# Interface mutations in a minibinder against a CDGP domain-containing protein

The starting design was a 77-residue minibinder that sat against a CDGP domain-containing protein by pairing its own strands with the target's. All structures and outcomes were computed rather than measured, so every effect on binding should be read as a prediction.

Target sequence: MMRIGKWALPLMVPLAAIALATPANAAPGDPSDMGLPEIFHCQRDAILGLNPSIRQLCDSPVEVSGSGNIAWVRYRTFTHIGGNRTKCQGRIDDYGRYHADGCELSTSYSDPTTVTQRERYIVWADAIPDGEPGHIE

Starting binder sequence: MKIKGKAYLEKQGYVPVEIEFDEKGNPVEVVFDNLTAEEVKDEDVIEIPFTDNEGKEYFLIIENFDGKWDATLYPIQ

This is the structural model for those sequences.
């Protein structure tokens, strides 16, 4: 299940804040993970839920057509997260620190981490796919 | 053992962090650089990618479920 921020729900016009709330700050990715040159810029998102995955998106620089249309090439991978994971319950203290109150190693996920999807497509600036960010800088 | 990383927060953006692990490898403490408790508590999801001393990659995900804070350490590679 893809995690979408709580303020991204309305597609009705906006409060402008709702339109601005769709991007979460995402961890950077590394274009070399996809065999791409360093001119590509990448981000990684955790897609949480029953089948947790990492989505990596990597964008070429923008290009402008002769008619003024703006586009770039996007590479997208999904990687299923396998393997054991540690789950903790915890709290944020009065100083803003996270503390775990208890942790448990879950061993029911013994399958390997594997890439489950790879795609390459053109993103047009006026037609960003739903649930994906604009150009990655 | 302590590992430095970077947290990506919806509202605060990029924040340096330090993660403390116990002897079993549990992430028992995370310190967010230069944030107040109110700023941290205002987040819903905190994502912390990091690499251990052997080059193994992880995502530490801390989620706010109505004031209950769950952390999951996902090994990626």

In binder strand 6, W69, A71 and L73 formed backbone hydrogen bonds with target G90, C88 and T86. In strand 3, V28 and V30 did the same with target A100 and Y98. The binder's helix rested on target I92, D94 and G96, while its F59 and Y74 covered a nonpolar patch that included target A46, L48, P52, I54 and I81. Below, residues belong to the binder unless assigned to the target.

## E10->Y + F32->M + D44->Q + A71->Y

This candidate scored far below the starting design and was discarded. It could not be placed reliably on the target. A71 had lain against target Y98 within the strand pairing, where a tyrosine may not have fitted, although the other mutations could also have contributed.

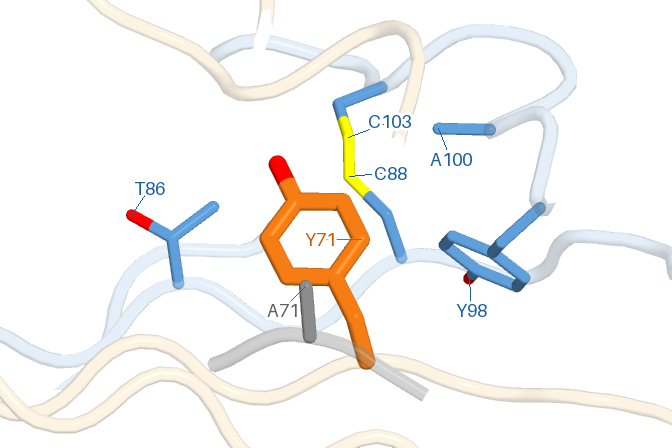
A71->Y is shown with the old side chain in gray, the new one in orange, and target C88, Y98 and A100 in blue. In every panel, a dashed line is a polar contact in that particular model; a bond that most other predictions lack is treated as absent in the text.

## L9->V + N26->D + Y74->W + P75->R

These mutations were predicted to be harmless but brought no gain, and were not kept. W74 retained the tyrosine's contacts and added target A46 and I54, while R75 hydrogen-bonded to target N84 and T86. The binder shifted, however, losing contacts from Y8 and E63, which may have offset these additions.

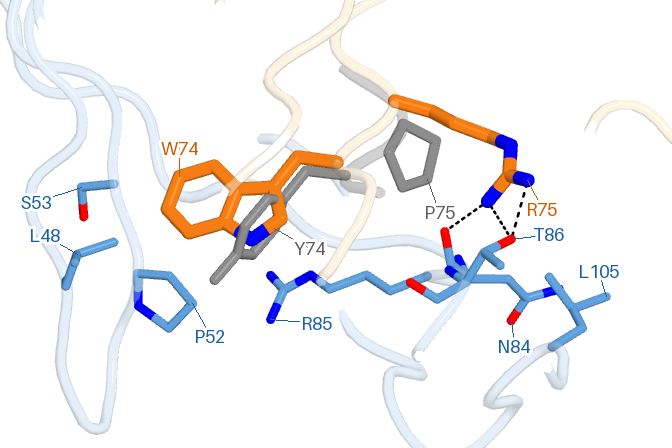
Y74->W + P75->R are shown with target L48, P52, N84 and T86.

## V30->Y + V31->H + V45->W + T72->W

The candidate was predicted to bind far worse and was rejected. No dependable complex emerged. V30, V31 and T72 had met target Y98, R97 and R85, respectively, so larger rings may have crowded the paired strands.

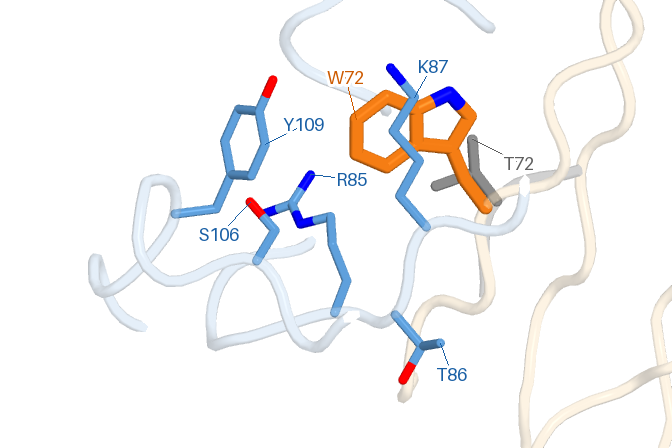
T72->W is shown with target R85, T86 and K87.

## G13->T + K41->V + P49->L + Y74->F

The modelled interface improved, and this candidate became the parent sequence. F74 exchanged target P52 and R85 for the nonpolar A46 and I54, while V41 and L49 kept their predecessors' contacts with target I92 and A27. Removing proline may also have regularized strand 4, but no mutation could be credited alone.

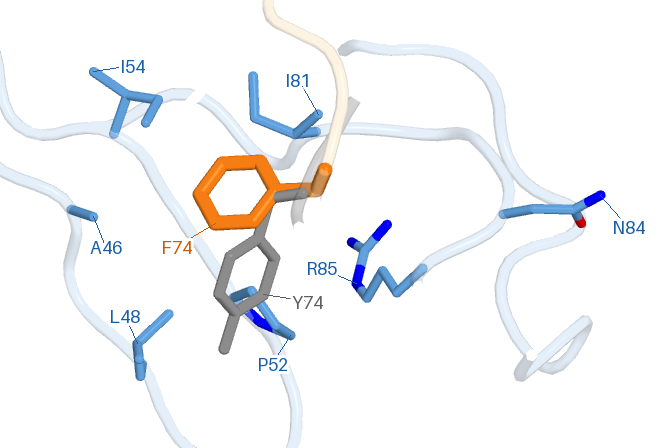
Y74->F is shown with target A46, L48, I54 and I81.

## L35->M + E47->W + L73->Q + F74->I

This set was predicted to be very harmful and was dropped. W47 reached target I47 and L48, but I74 lost the phenylalanine's contacts with target A46, L48 and I54. Q73 preserved the backbone bond to target T86 without the leucine's packing. The losses along strand 6 plausibly outweighed what the tryptophan added.

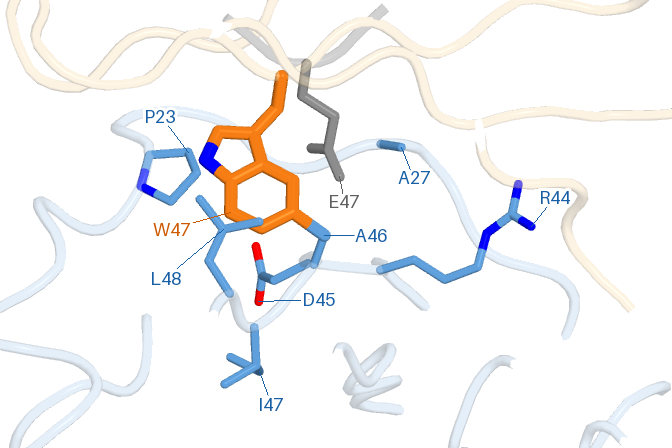
E47->W is shown with target D45, A46, I47 and L48.

## T13->G + T36->I + A37->S + I61->V

The candidate was predicted to bind more weakly, so the parent sequence stood. S37 gained a hydrogen bond to the backbone of target D93 but lost target Y95, and the shorter V61 no longer reached target A46. The binder also moved, separating Y8 from target A26, A27 and P28.

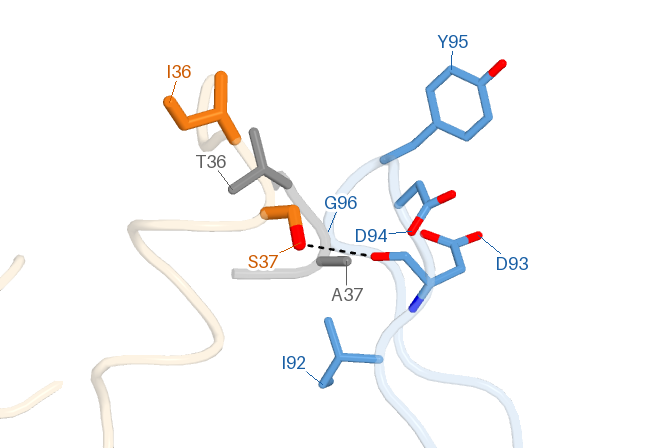
T36->I + A37->S are shown with target D93, D94, Y95 and G96.

## N26->M + E29->F + A37->N + E47->Y

This combination scored below the parent sequence and was set aside. M26, F29 and Y47 added contacts with target T86, R97 and N25, respectively. Y47 lacked the glutamate's hydrogen bond to target A46, however, and N37 traded target Y95 for a hydrogen bond to target D93. These mixed changes did not clearly explain the decline.

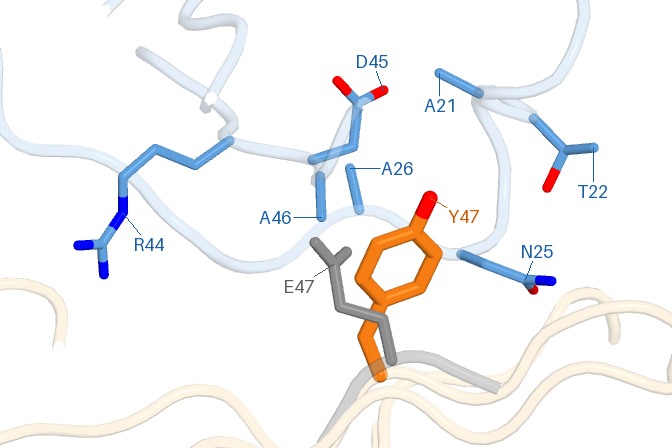
E47->Y is shown with target N25, D45 and A46.

## Y8->L + L9->F + V40->I + L73->A

The modelled interface deteriorated sharply, and the mutations were discarded. In a shifted complex, L8 had none of the tyrosine's contacts with target A26, A27 and P28, and A73 lost the backbone bond to target T86. I40 kept the valine's partners, making the smaller residues at 8 and 73 the likelier causes.

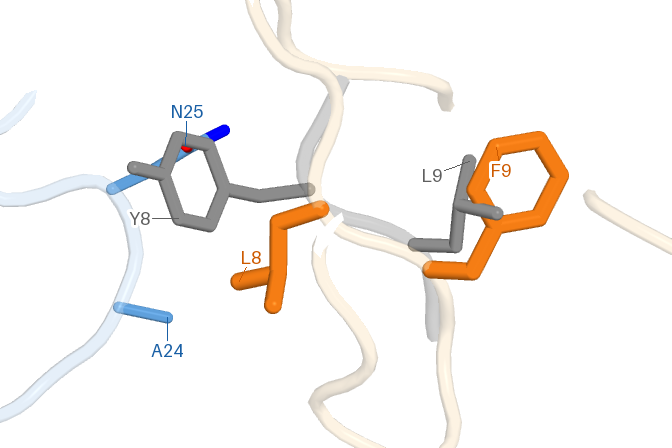
Y8->L + L9->F are shown with target A24 and N25, with the old binder overlaid on the new pose.

## E47->Y + I61->V + P75->E + Q77->V

The candidate scored about level with the parent sequence and was not adopted. Y47 replaced a carboxylate that had sat close to the acidic target D45. It spread over target A46, I47, L48 and P52 and hydrogen-bonded to the backbone of target G49. As the binder shifted, K6 and Y8 engaged target D45, but Y8 gave up its earlier partners, perhaps cancelling the benefit.

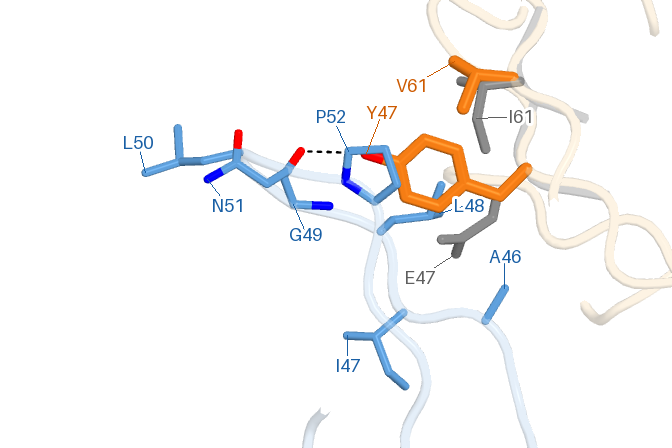
E47->Y + I61->V are shown with target L48, G49 and P52, with the old binder overlaid on the new pose.

## L9->I + Q12->K + A37->S + E47->F

Predicted binding was much weaker, and the parent sequence was retained. F47 lay against target N25, D45 and A46, but its ring could not replace the glutamate's hydrogen bond. I61 and F74 both lost target A46, and F74 also lost target L48, suggesting poorer coverage of the nonpolar patch.

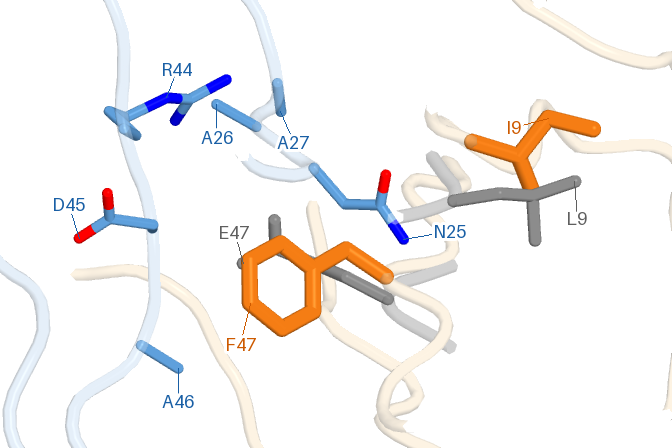
L9->I + E47->F are shown with target N25, D45 and A46.

## E29->Q + V40->L + E47->Y + P75->E

This candidate was predicted to bind more tightly and became the parent sequence. Y47 again removed the like-charge pairing with target D45, covered target A46, I47, L48 and P52, and bonded to the backbone of target G49. The binder shifted, and Y8 hydrogen-bonded to target D45.

The earlier candidate sharing E47->Y + P75->E had only tied, so the difference lay in adding E29->Q + V40->L or omitting I61->V + Q77->V. Because Q29 and L40 kept their predecessors' partners, the contacts did not settle which mattered.

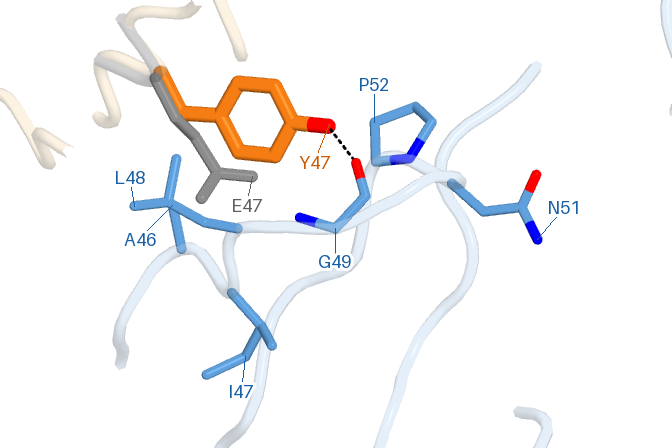
E47->Y is shown with target A46, L48, G49 and P52, with the old binder overlaid on the new pose.

## V41->T + I62->M + F74->T + I76->L

These mutations were predicted to be strongly harmful and were not kept. T41 lost the valine's contact with target I92, and T74 stayed on target I81 but no longer reached target G82 or R85. Both sites probably suited a more hydrophobic side chain. M62 still met target Y98, although W69 lost its hydrogen bond to that residue.

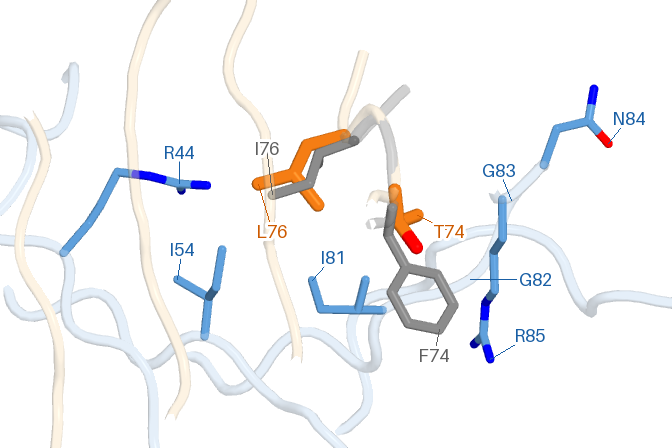
F74->T + I76->L are shown with target I54, I81, G83 and R85.

## L9->V + P27->E + F32->Y + I62->M

The candidate scored far below the parent sequence and was rejected. Its position on the target was uncertain. P27 had rested on target C88, and both F32 and I62 had been near target Y98, so added charge or altered bulk may have disturbed this central region.

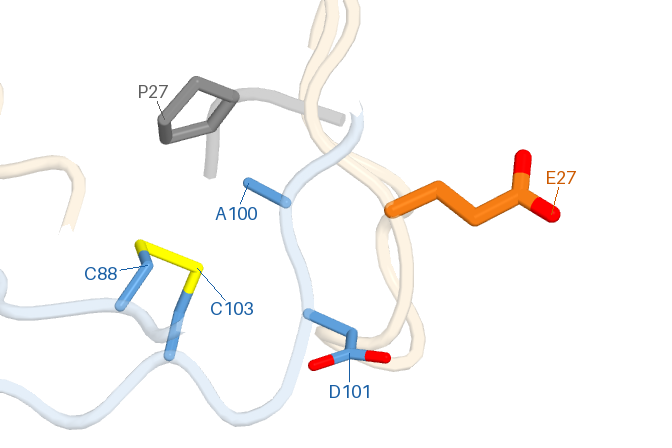
P27->E is shown with target C88, A100 and C103, with the variant overlaid on the parent's pose.

## K6->I + A37->I + L40->Q + E75->D

The modelled interface deteriorated greatly, leaving the parent sequence in place. I6 could not form the lysine's salt bridge with target D45. Although I37 added contacts and Q40 bonded to the backbone of target G96, both Q40 and V41 lost target I92. Uncovering that hydrophobic side chain was probably costly.

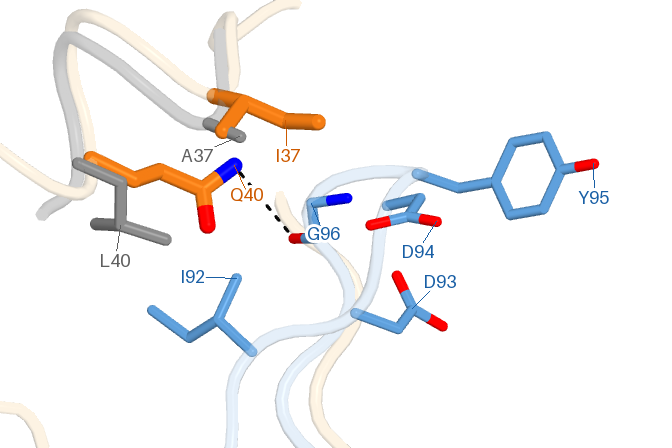
A37->I + L40->Q are shown with target I92, D94, Y95 and G96.

## Y8->D + V31->S + E39->K + Y47->L

This candidate was predicted to bind much more weakly and was dropped. D8 lost the tyrosine's hydrogen bond and packing with target D45. L47 still covered target A46, I47 and L48 but lacked the contact with target P52 and the bond to target G49, suggesting that hydrophobicity alone was insufficient there.

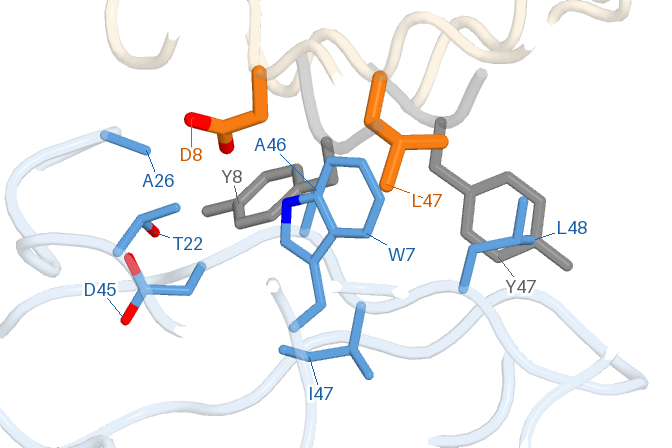
Y8->D + Y47->L are shown with target D45, A46, I47 and L48.

## A37->F + L40->P + T51->F + L73->Q

Predicted binding was far worse, and none of these mutations was carried forward. No trustworthy bound arrangement was found. Proline may have distorted the helix where L40 had met target I92 and G96, and F37 may have crowded target D94.

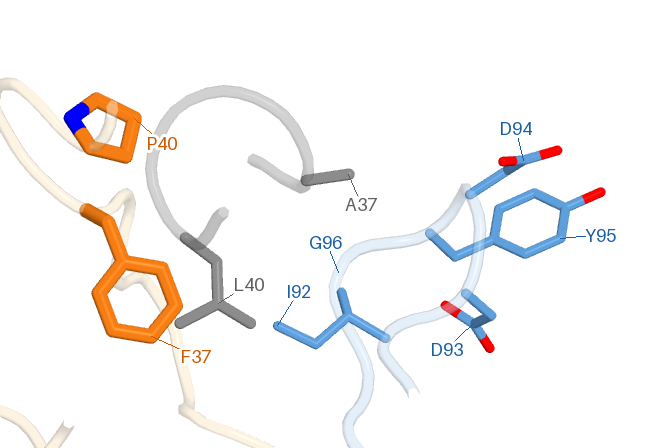
A37->F + L40->P are shown with target I92, D94 and G96, with the variant overlaid on the parent's pose.

## Y8->R + A37->S + Y47->H + L49->V

The set was predicted to be harmful and was not adopted. R8 formed a salt bridge with target D45, but in the shifted complex H47 withdrew to target D45 and A46. V49 met target A27 in place of the leucine's partners, target R44, D45 and I54. The new charge pair apparently did not compensate for the lost packing.

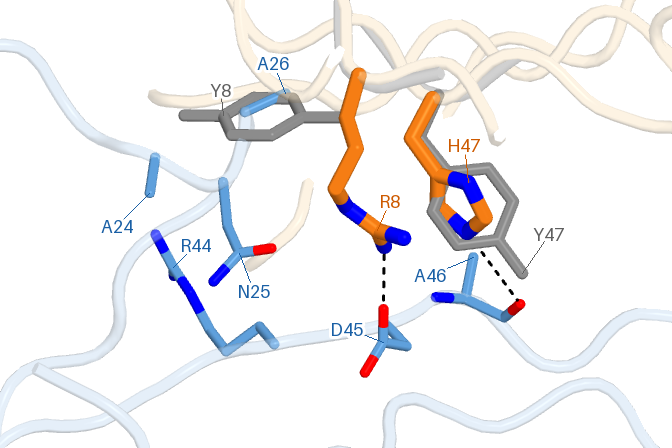
Y8->R + Y47->H are shown with target R44, D45 and A46, with the old binder overlaid on the new pose.

## Y14->E + V31->T + I61->V + F74->Y

The candidate was predicted to bind better and became the parent sequence. Y74 kept target I81, G82 and R85 and added target P52, which V61 also still touched. The restored tyrosine may have suited the binder's shifted position. However, E14 approached the like-charged target D45 and T31 only grazed target R97, so the contacts explained the gain only in part.

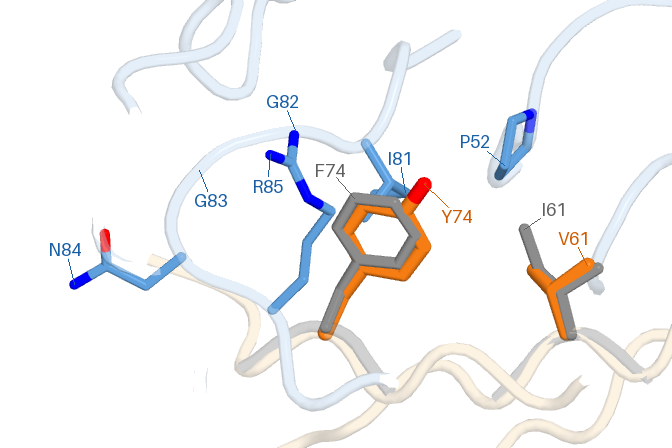
I61->V + F74->Y are shown with target P52, I81, G82 and R85.

## G13->T + Y14->E + E29->Q + V31->T + V40->L + K41->V + E47->Y + P49->L + I61->V + P75->E

The last candidate, carrying these net mutations, was the best overall. It was predicted to bind far better than the starting design, and its interface was modelled with confidence.

Final binder sequence: MKIKGKAYLEKQTEVPVEIEFDEKGNPVQVTFDNLTAEELVDEDVIYILFTDNEGKEYFLVIENFDGKWDATLYEIQ

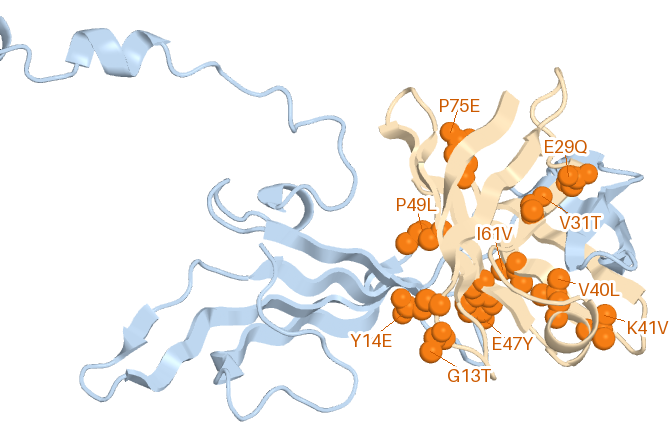
The final complex is shown with the target in pale blue, the binder in pale orange, and side chains that differ from the start as orange spheres.

Because mutations were always combined, preferences at single positions remained inferences. The predictions favored intact backbone pairing through V28, V30, W69, A71 and L73, with V30, I62, W69 and A71 gathered around target Y98. On the helix, they favored alanine at 37 and aliphatic side chains at 40 and 41 against target I92.

Over the nonpolar patch, they favored L49, F59, an aromatic ring at 74, and a tyrosine at 47 positioned to reach the backbone of target G49. At its charged edge, Y8 supplied a hydrogen bond to target D45 and E57 a salt bridge to target R44. The predictions disfavored bulky replacements at 30, 71 and 72, polar residues or proline at 40 and 41, replacement of L73, and loss of the rings at 8 and 74. New hydrogen bonds or salt bridges seldom appeared to repay lost nonpolar packing.